# An antibody Fv against an antitoxin-domain protein

The binder covers a surface of short helices and loops, where hydrophobic side chains and exposed backbone lie among charged residues. This surface belongs to an antitoxin Xre/MbcA/ParS toxin-binding domain-containing protein from Hyphomicrobiales.

Target: MTYSGRPAPDTDAAQLLLDNNAKARALFFAEWPCLTSMQISEAAVHGSKNPSMATSRWKSGGKIFSVEHKGMEFFPAFQFQDGQPHETIGRVLSVLGKRKTGWQMAFWLTSPNGWLDGKRPAECLNDVDAVVGAAAEEAQTIVG

Starting Fv: VH: QVQLQESGAELVRPGASVKLSCKASGYTGSWEADNWVKQRPGQGLEWIGNIFINIGYTNYNQKFKDKATLTVDKSSNTAYIQLSSPTSEDSAVYYCTRQDRLQFYWGQGTTLTVSA VL: DIQLTQSPALMSASPGEKVTMTCSASSSVELFYWYQQKPRSSPKPWIYLASNLASGVPARFSGSGSGTSYSLTISSMEAEDAATYYCQQKNQSPQTFGGGTKLELK

Predicted structure:
């Protein structure tokens, strides 16, 4: 951590290069299922009254995040449990959401994490305190 | 280590609804989809749709929307496909397939024969 | 729907020959896969993301391509490579498969 706070573009440049790396994004989509807002709306529409707006409300409320690819918005499926946003995602976003782009968040959640004994946060979301703790540690390394 | 075990071959009369199963063993993921693929004798592969095991979301190929219903029993890690009003066109091998990150699993296939 | 067209539908090769088959997509794709299927067996994952060999696939296999044009190559045919090969895209619902290339041993 050689740079402090919300840094000049050169510290974010490594994350932007990863975010813009077409090969890394293709691998992400191949490895981690994603849904469009229409797919989520169609799946939730059974008994729902305003399905096309659910992802907009959840995202603006800090409950979920999205990644953008070729002008389209995608929602990693691991964020959802029983048709609703997973509690842990909202708590992670409250800690890291202003510090990471959607792609940076996606890669953080899906990378092995030392605070989780090498587990990926996205694979242990039901361990709420551990994952939120890892997010808090990540926020401290981004001094800002 | 993950194995997908599909139910045994079925012979049904036209119109008699049928439900095929796919049980996963050795599986630890909770967010993947179970996909169903149809293969008629001597022909290629058709994607029917998928169901996301933990979240319950389904996506259907429009061609099969009124034919197939996908469900899951999370406690037994078993996915199901129910075929309504089967006809001879539904005679095929049905495969279930799942993906855990970059590991791809296919069941052995279930042969469905719809008698004339 | 994205159509995948495989060519040729049928081919044969002698042991040691280089084999190349193609799959073209009606629009650009990124999530592109190959499967090997032998009679009375389920399809086996063979190549993922156009060029990555699945676990257990011999190094004589390779895949290449991007956008709308993809190929599978066997550098030196072996008897066990006789099978039908299918391409698949997962970019757009419905997921679709090519019609297959049947590779026979000569």
């Amino acid at each position: 951590m050689t740079y402090s706070g919300r840094p000049a573009p050169d510290t974010d440049a490594a994350q932007l290069l990863l975010d813009n790396n077409a090969k890394a994004r293709a691998l992400f989509f191949a490895e981690w299922p994603c849904l469009t807002s229409m797919q989520i709306s169609e799946a939730a529409v059974h008994g729902s009254k305003n399905p096309s707006m659910a992802t907009s409300r959840w995202k603006s409320g800090g409950k979920i995040f999205s990644v953008e690819h070729k002008g389209m918005e995608f929602f990693p499926a691991f964020q959802f449990q029983d048709g609703q946003p997973h509690e842990t995602i909202g708590r992670v976003l409250s800690v890291l959401g202003k510090r990471k782009t959607g792609w940076q968040m996606a890669f953080w959640l899906t990378s092995p994490n030392g605070w989780l004994d090498g587990k990926r946060p996205a694979e242990c979301l039901n361990d709420v305190d551990a994952v939120v703790g890892a997010a808090a540690e990540e926020a401290q390394t981004i001094v800002g | 280590q993950v194995q997908l075990q599909e139910s045994g071959a079925e012979l049904v009369r036209p119109g008699a609804s049928v439900k095929l199963s796919c049980k996963a063993s050795g599986y630890t993921g909770s967010w993947e989809a179970d996909n169903w693929v149809k293969q008629r004798p001597g022909q290629g592969l058709e994607w029917i749709g998928n169901i996301f095991i933990n979240i319950g979301y389904t996506n259907y190929n429009q061609k099969f929307k009124d034919k197939a219903t996908l469900t899951v029993d999370k406690s037994s890690n078993t996915a199901y496909i129910q075929l309504s009003s089967p006809t001879s066109e539904d005679s095929a091998v049905y495969y279930c397939t799942r993906q855990d990150r970059l590991q791809f699993y296919w069941g052995q296939g279930t042969t469905l024969t719809v008698s004339a | 729907d994205i159509q995948l067209t495989q060519s040729p539908a049928l081919m044969s090769a002698s042991p040691g020959e280089k084999v190349t088959m193609t799959c073209s997509a009606s629009s650009s794709v990124e999530l592109f896969y190959w499967y090997q299927q032998k009679p009375r067996s389920s399809p086996k994952p063979w190549i993922y993301l156009a060029s990555n060999l699945a676990s257990g696939v011999p190094a004589r296999f390779s895949g290449s391509g991007s956008g709308t044009s993809y190929s599978l190559t066997i550098s030196s045919m072996e008897a066990e490579d006789a099978a039908t090969y299918y391409c698949q895209q997962k970019n757009q619902s419905p997921q679709t498969f090519g019609g297959g290339t049947k590779l026979e041993l000569k």

Binder residues are marked HC (heavy chain) or LC (light chain), and unmarked residues are the target's. Numbering is sequential along each chain and follows no antibody scheme. All structures here are modeled, so every effect on binding is a prediction, not a measurement. Each mutant is built on and compared with the working design, the best so far.

## 1. HC Y57T, HC Q99M, HC R101Y and LC L49Y

HC Tyr57 lies against Leu35, Ile40 and Ala43 and hydrogen-bonds to the Gly83 backbone. HC Gln99 bonds to the backbone of Ala30, which LC Leu49 also touches. HC Arg101 meets Trp32 and Arg120 and forms a salt bridge with Glu31.

Carrying these substitutions, the binder is predicted to interact far more weakly, and the starting design stays. No reliable pose emerges. Stripping away polar anchors may be responsible, but no single substitution can be blamed.

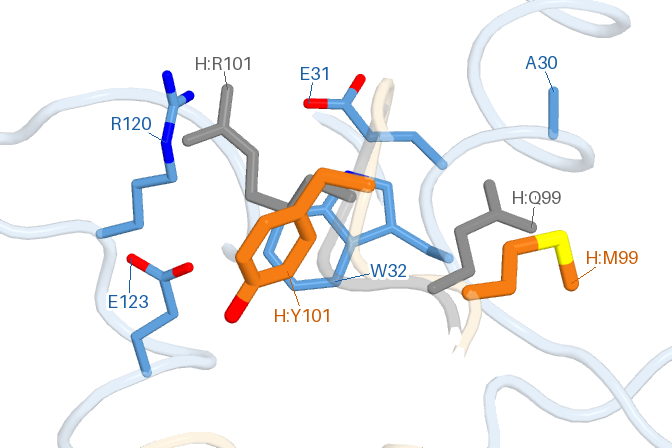
HC R101Y and HC Q99M, overlaid on the earlier pose near Ala30, Glu31 and Trp32, with old side chains gray, new ones orange and target residues blue. The close-ups each come from a single predicted structure, whose polar contacts are dashed; the text counts only contacts that most of the models share.

## 2. HC Y57V

Here only HC Tyr57 changes, the CDR-H2 residue spanning Leu35, Ile40, Ala43 and Gly83.

The substitution makes the modeled binder stickier, and this mutant becomes the working design. HC Val57 keeps the hydrophobic partners and adds Gln39, while HC Asn54 now bonds to Gly83, backbone to backbone. In CDR-H1, HC Glu32 reaches Pro33 and Phe78, and HC Trp31 leaves Phe78. A compact side chain probably lets CDR-H2 settle closer.

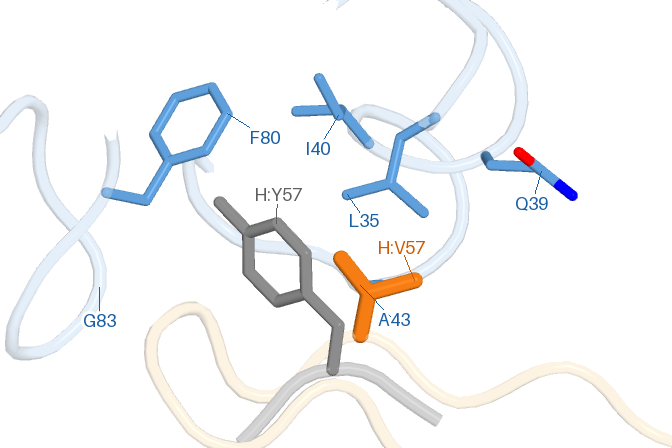
HC Y57V beside Leu35, Gln39, Ile40 and Ala43.

## 3. HC L102I

HC Leu102, in CDR-H3, rests on the helix bearing Leu27, Ala30 and Glu31.

Predicted association is disfavored relative to the working design, so leucine stays. HC Ile102 reaches only Glu31. HC Glu32 also loses its packing, and HC Gln99 a bond to the Glu31 backbone. Isoleucine is similarly hydrophobic but branches nearer the main chain, which likely fits this helix less well.

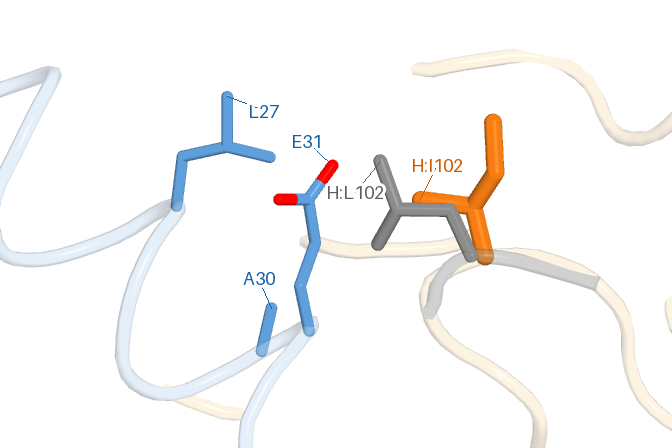
HC L102I beside Leu27, Ala30 and Glu31.

## 4. HC W31F and HC A33P

Neither HC Trp31 nor HC Ala33 touches the target steadily in the working design.

Altering both tightens the computed grip, and the pair is carried forward. HC Phe31 nestles against Trp32, Ala77 and Phe78, and HC Pro33 meets the target's Pro33. HC Asn54 gains hydrogen bonds to the backbone of Ala77 and Phe80, though HC Glu32 leaves Phe78 and HC Gln99 loses its Glu31 bond. The smaller ring may fit better, and proline may stiffen the loop, but their contributions cannot be separated.

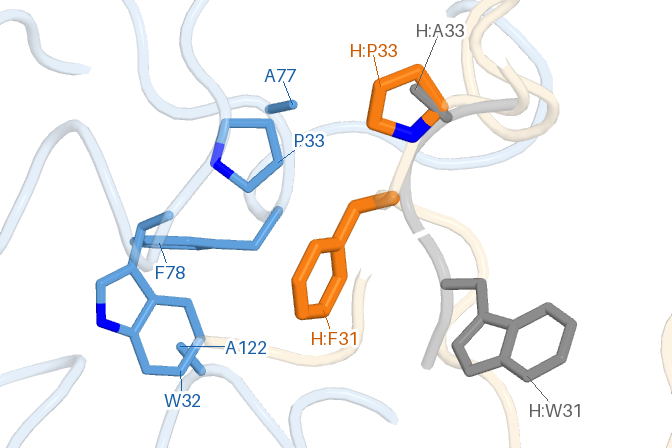
HC W31F and HC A33P near Trp32, Pro33, Ala77 and Phe78, with the old binder overlaid on the new pose.

## 5. LC S93L

LC Ser93, in CDR-L3, has no stable partner on the target.

With leucine there, the predicted interaction matches that of the working design, which is retained. LC Leu93 only grazes Gln39, probably burying too little surface to matter.

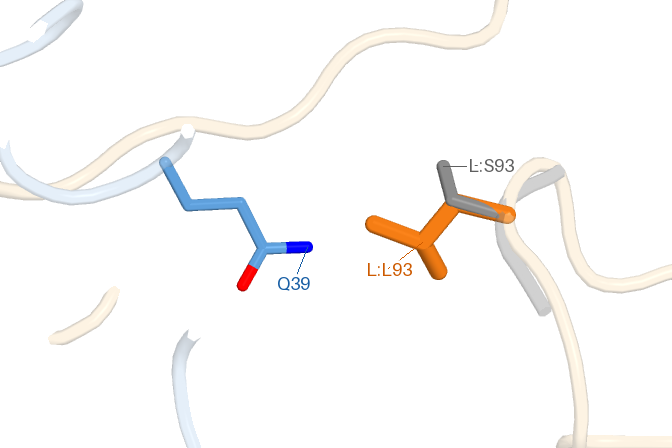
LC S93L near Gln39.

## 6. HC F31Y and HC I55L

HC Phe31 sits against Trp32, Ala77 and Phe78, and HC Ile55 against Ile40, Phe80 and Gly83.

The pair leaves the modeled binder about as sticky as before and is not adopted. HC Leu55 keeps the same partners, suggesting that either isomer fits. HC Tyr31 has no steady contact, and HC Asn54 trades its bonds to Ala77, Phe80 and Asp82 for packing on Gln81. The contacts do not explain why these losses cost so little.

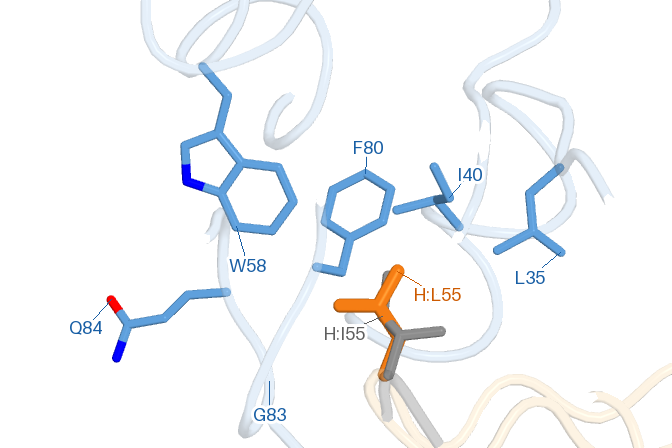
HC I55L among Ile40, Phe80 and Gly83.

## 7. HC G56S and HC T58G

HC Gly56 brushes Ala43, while HC Thr58 makes no lasting contact.

Computed association is on par with the working design, which stands. Both new residues merely skim Ala43, so these positions seem peripheral.

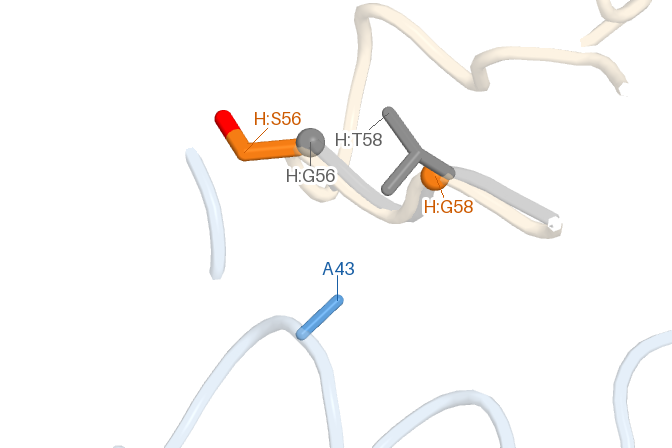
HC G56S and HC T58G near Ala43.

## 8. HC F31M, HC N54Y, HC T58K and HC R101Q

HC Phe31 occupies the patch around Phe78, HC Asn54 bonds to the backbone at Ala77, Phe80, Asp82 and Gly83, and HC Thr58 is free. HC Arg101 pairs with Glu31 and Glu123.

These changes loosen the predicted grip and are discarded. The binder takes a different pose, with HC Tyr54 on Pro33, HC Gln101 on Phe74, and neither HC Met31 nor HC Lys58 engaged. Removing several anchors together plausibly undoes the original fit.

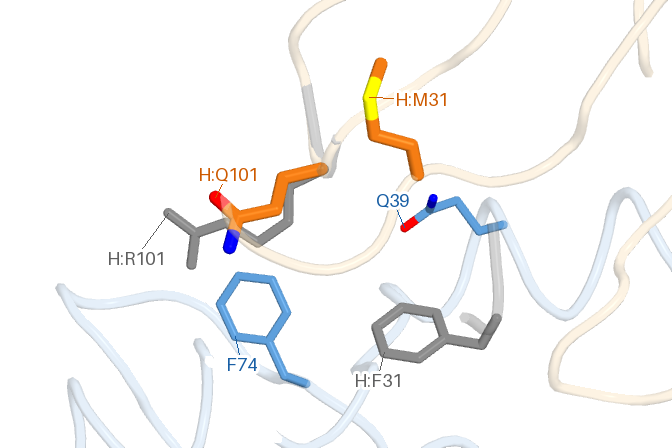
HC R101Q and HC F31M with Gln39 and Phe74, the old binder overlaid on the new pose.

## 9. HC F31Y and LC L49T

HC Phe31 contacts Trp32, Ala77 and Phe78, while LC Leu49 covers Leu27 and Ala30.

This mutant's modeled interaction is about as strong as the working design's, and neither substitution is kept. HC Tyr31 holds phenylalanine's contacts this time, and LC Thr49 just reaches its partners. The site apparently accepts a hydroxyl, and the LC contact may contribute little.

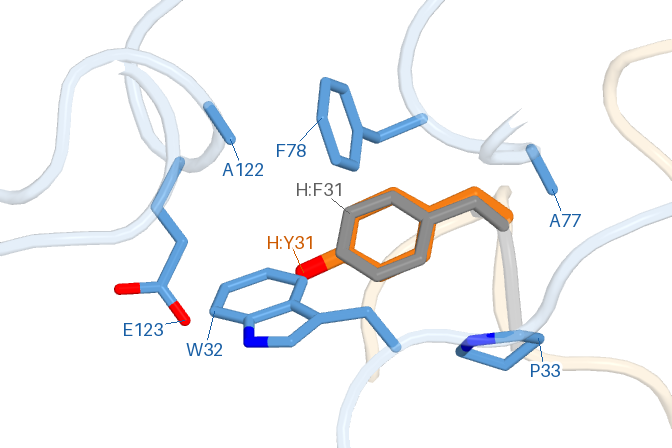
HC F31Y beside Trp32, Ala77 and Phe78.

## 10. HC T28I, HC E32Y, HC D34F and LC S93L

Of the residues replaced, only HC Glu32 has a steady partner, Pro33.

The substitutions render the binder stickier in the prediction, and all enter the working design. HC Tyr32 lies against Pro33 and hydrogen-bonds to the Glu31 backbone. HC Ile28 and HC Phe34 make no steady contact, and LC Leu93, neutral in mutant 5, again grazes Gln39. Tyrosine is a plausible contributor, as is removing negative charge near Glu31, but neither is tested alone.

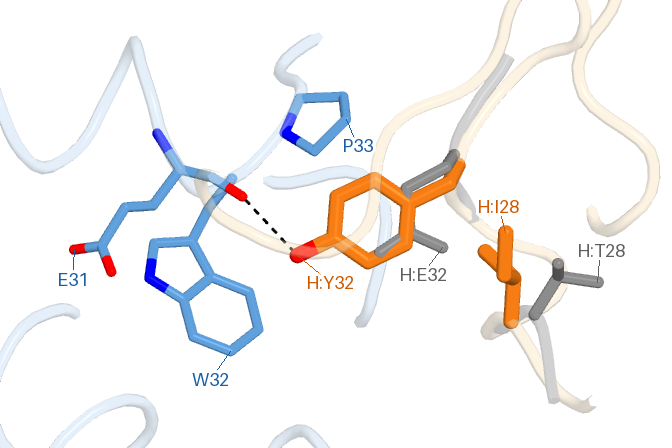
HC E32Y and HC T28I, with Glu31, Trp32 and Pro33.

## 11. HC I55V and HC R101E

HC Ile55 touches Ile40, Phe80 and Gly83. HC Arg101 lies on Trp32 and pairs with Glu31, despite the nearby positive charge of Arg120.

Association is predicted to be less favorable, so the working design stays. HC Val55 retains only Phe80. HC Glu101 loses the salt bridge and sits near the like charges of Glu31 and Glu123, although HC Asp100 no longer crowds Glu123. Repulsion and reduced packing could both contribute.

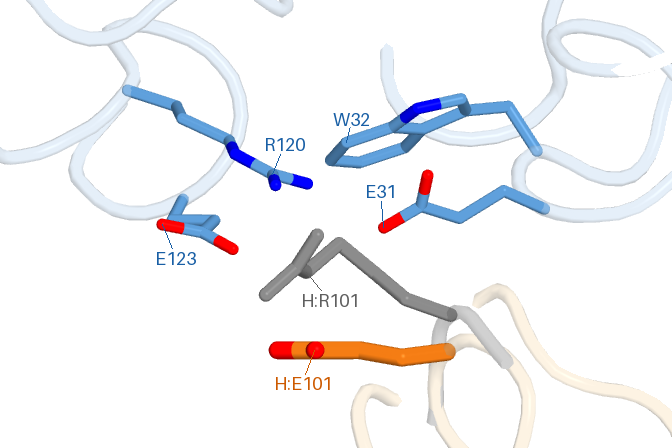
HC R101E near Glu31, Trp32, Arg120 and Glu123.

## 12. HC F31Y and LC N91D

HC Phe31 still meets Trp32, Ala77 and Phe78, whereas LC Asn91 has no steady contact.

The computed grip is essentially unchanged, and the pair is set aside. HC Tyr31 preserves the packing. LC Asp91 only brushes Lys70, probably too fleetingly for their opposite charges to help.

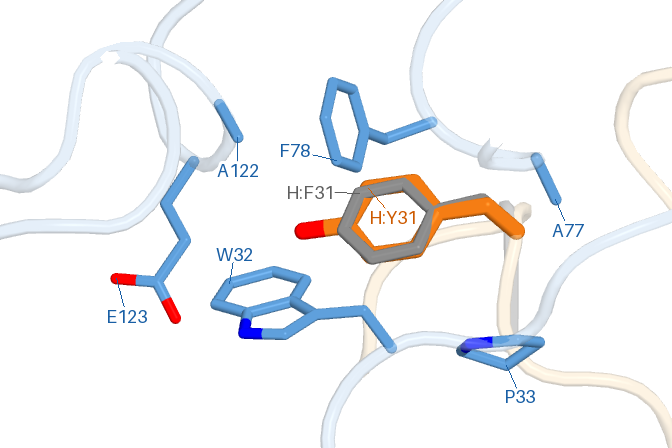
HC F31Y with Trp32, Ala77 and Phe78.

## 13. HC F52Y and LC Y33Q

HC Phe52 rests on Pro33, Leu35 and Ala77, and LC Tyr33 lightly touches Ala30.

Carrying both, the binder is predicted to match the working design, which remains. HC Tyr52 keeps the same partners, while LC Gln33 drops a marginal contact. The ring likely does the work at HC 52, with or without a hydroxyl.

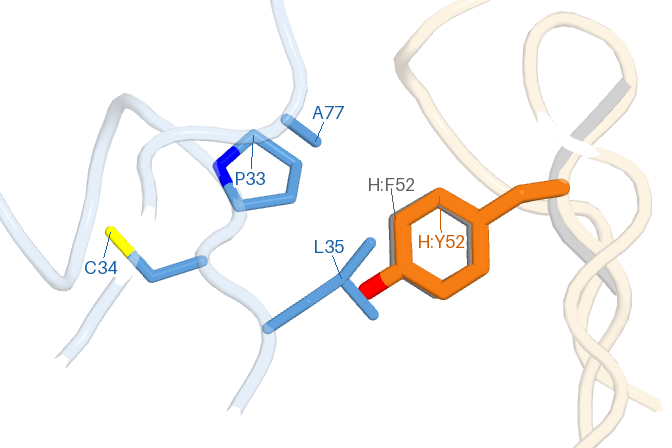
HC F52Y against Pro33, Leu35 and Ala77.

## 14. HC F31L, HC G56T, HC Q99W and LC L31Y

HC Phe31 fills the patch around Phe78, and HC Gly56 skims Ala43. HC Gln99 bonds to the Ala30 backbone, and LC Leu31 touches Phe29 and Ala30.

This set makes the modeled binder far less sticky and is dropped. HC Leu31 loses Ala77, HC Trp99 exchanges the hydrogen bond for contact with Pro33, and LC Tyr31 shifts from Phe29 to Ala26. HC Thr56 gains a bond to the Ala43 backbone, but HC Asn59 leaves Gln39, LC Glu30 leaves His69 and LC Leu49 leaves Leu27. Added bulk around Ala30 may pry the surfaces apart.

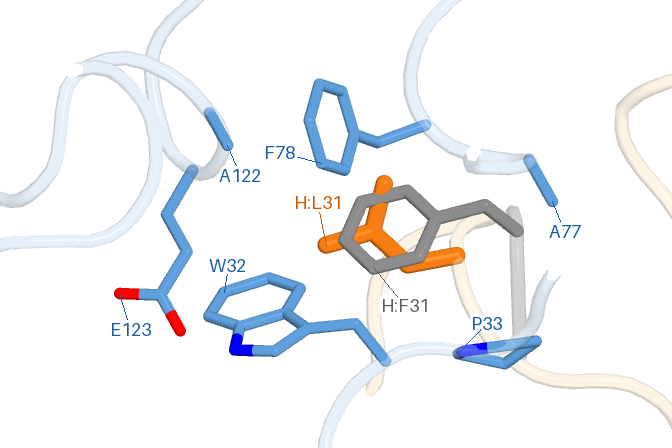
HC F31L beside Trp32, Ala77 and Phe78.

## 15. HC Y32M and HC I55Y

HC Tyr32 lies on Pro33 and bonds to the Glu31 backbone, while HC Ile55 meets Ile40, Phe80 and Gly83.

Predicted association is strongly disfavored, and the working design is kept. HC Met32 still touches Pro33 but loses the hydrogen bond. HC Tyr55 extends to Ala43 and Trp58, so wider contact need not mean a better fit. The lost bond, crowding by the ring, or both may be responsible.

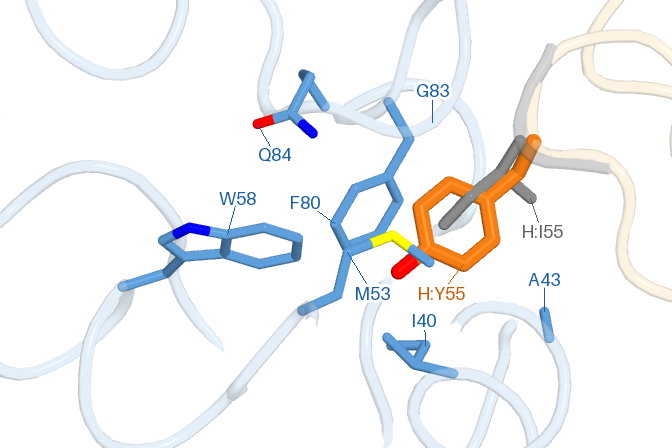
HC I55Y among Ile40, Ala43, Trp58, Phe80 and Gly83.

## The final design and what the target wants

Mutant 10 is the best overall, with a confidently modeled interface and much stronger predicted binding than the start. It carries HC T28I, W31F, E32Y, A33P, D34F and Y57V, plus LC S93L.

Final Fv: VH: QVQLQESGAELVRPGASVKLSCKASGYIGSFYPFNWVKQRPGQGLEWIGNIFINIGVTNYNQKFKDKATLTVDKSSNTAYIQLSSPTSEDSAVYYCTRQDRLQFYWGQGTTLTVSA VL: DIQLTQSPALMSASPGEKVTMTCSASSSVELFYWYQQKPRSSPKPWIYLASNLASGVPARFSGSGSGTSYSLTISSMEAEDAATYYCQQKNQLPQTFGGGTKLELK

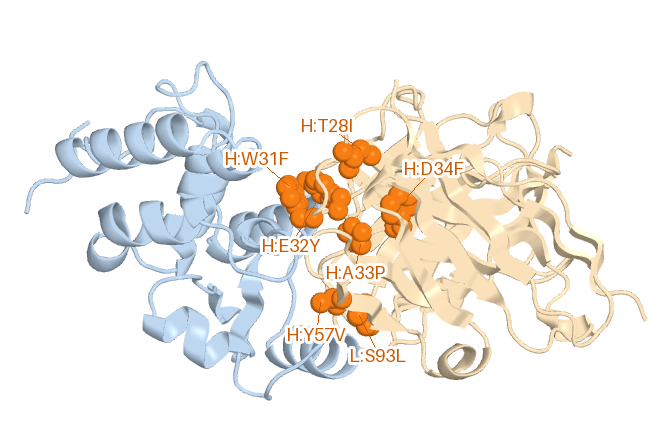
The final complex, with the target pale blue, the binder pale orange and side chains that differ from the start as orange spheres.

The predictions favor an interface carried mainly by the heavy chain. The patch formed by Trp32, Pro33, Leu35, Ala77 and Phe78 suits phenylalanine or tyrosine at HC 31 and HC 52, alongside HC Tyr32 and HC Pro33. Around Ile40 and Phe80, they favor valine at HC 57, isoleucine or leucine at HC 55, and HC Asn54 to bond with exposed backbone.

The helix bearing Ala30 and Glu31 suits leucine at HC 102, the hydrogen bond of HC Gln99 and the positive charge of HC Arg101. Salt bridges from HC Lys74 to Asp82 and LC Glu30 to Lys70 persist, but these residues are never varied.

The clearest change to avoid is isoleucine at HC 102. The predictions also argue against losing the charge at HC 101, large hydrophobic residues at HC 99, and tyrosine at HC 54 or HC 55, though that evidence comes only from combined substitutions.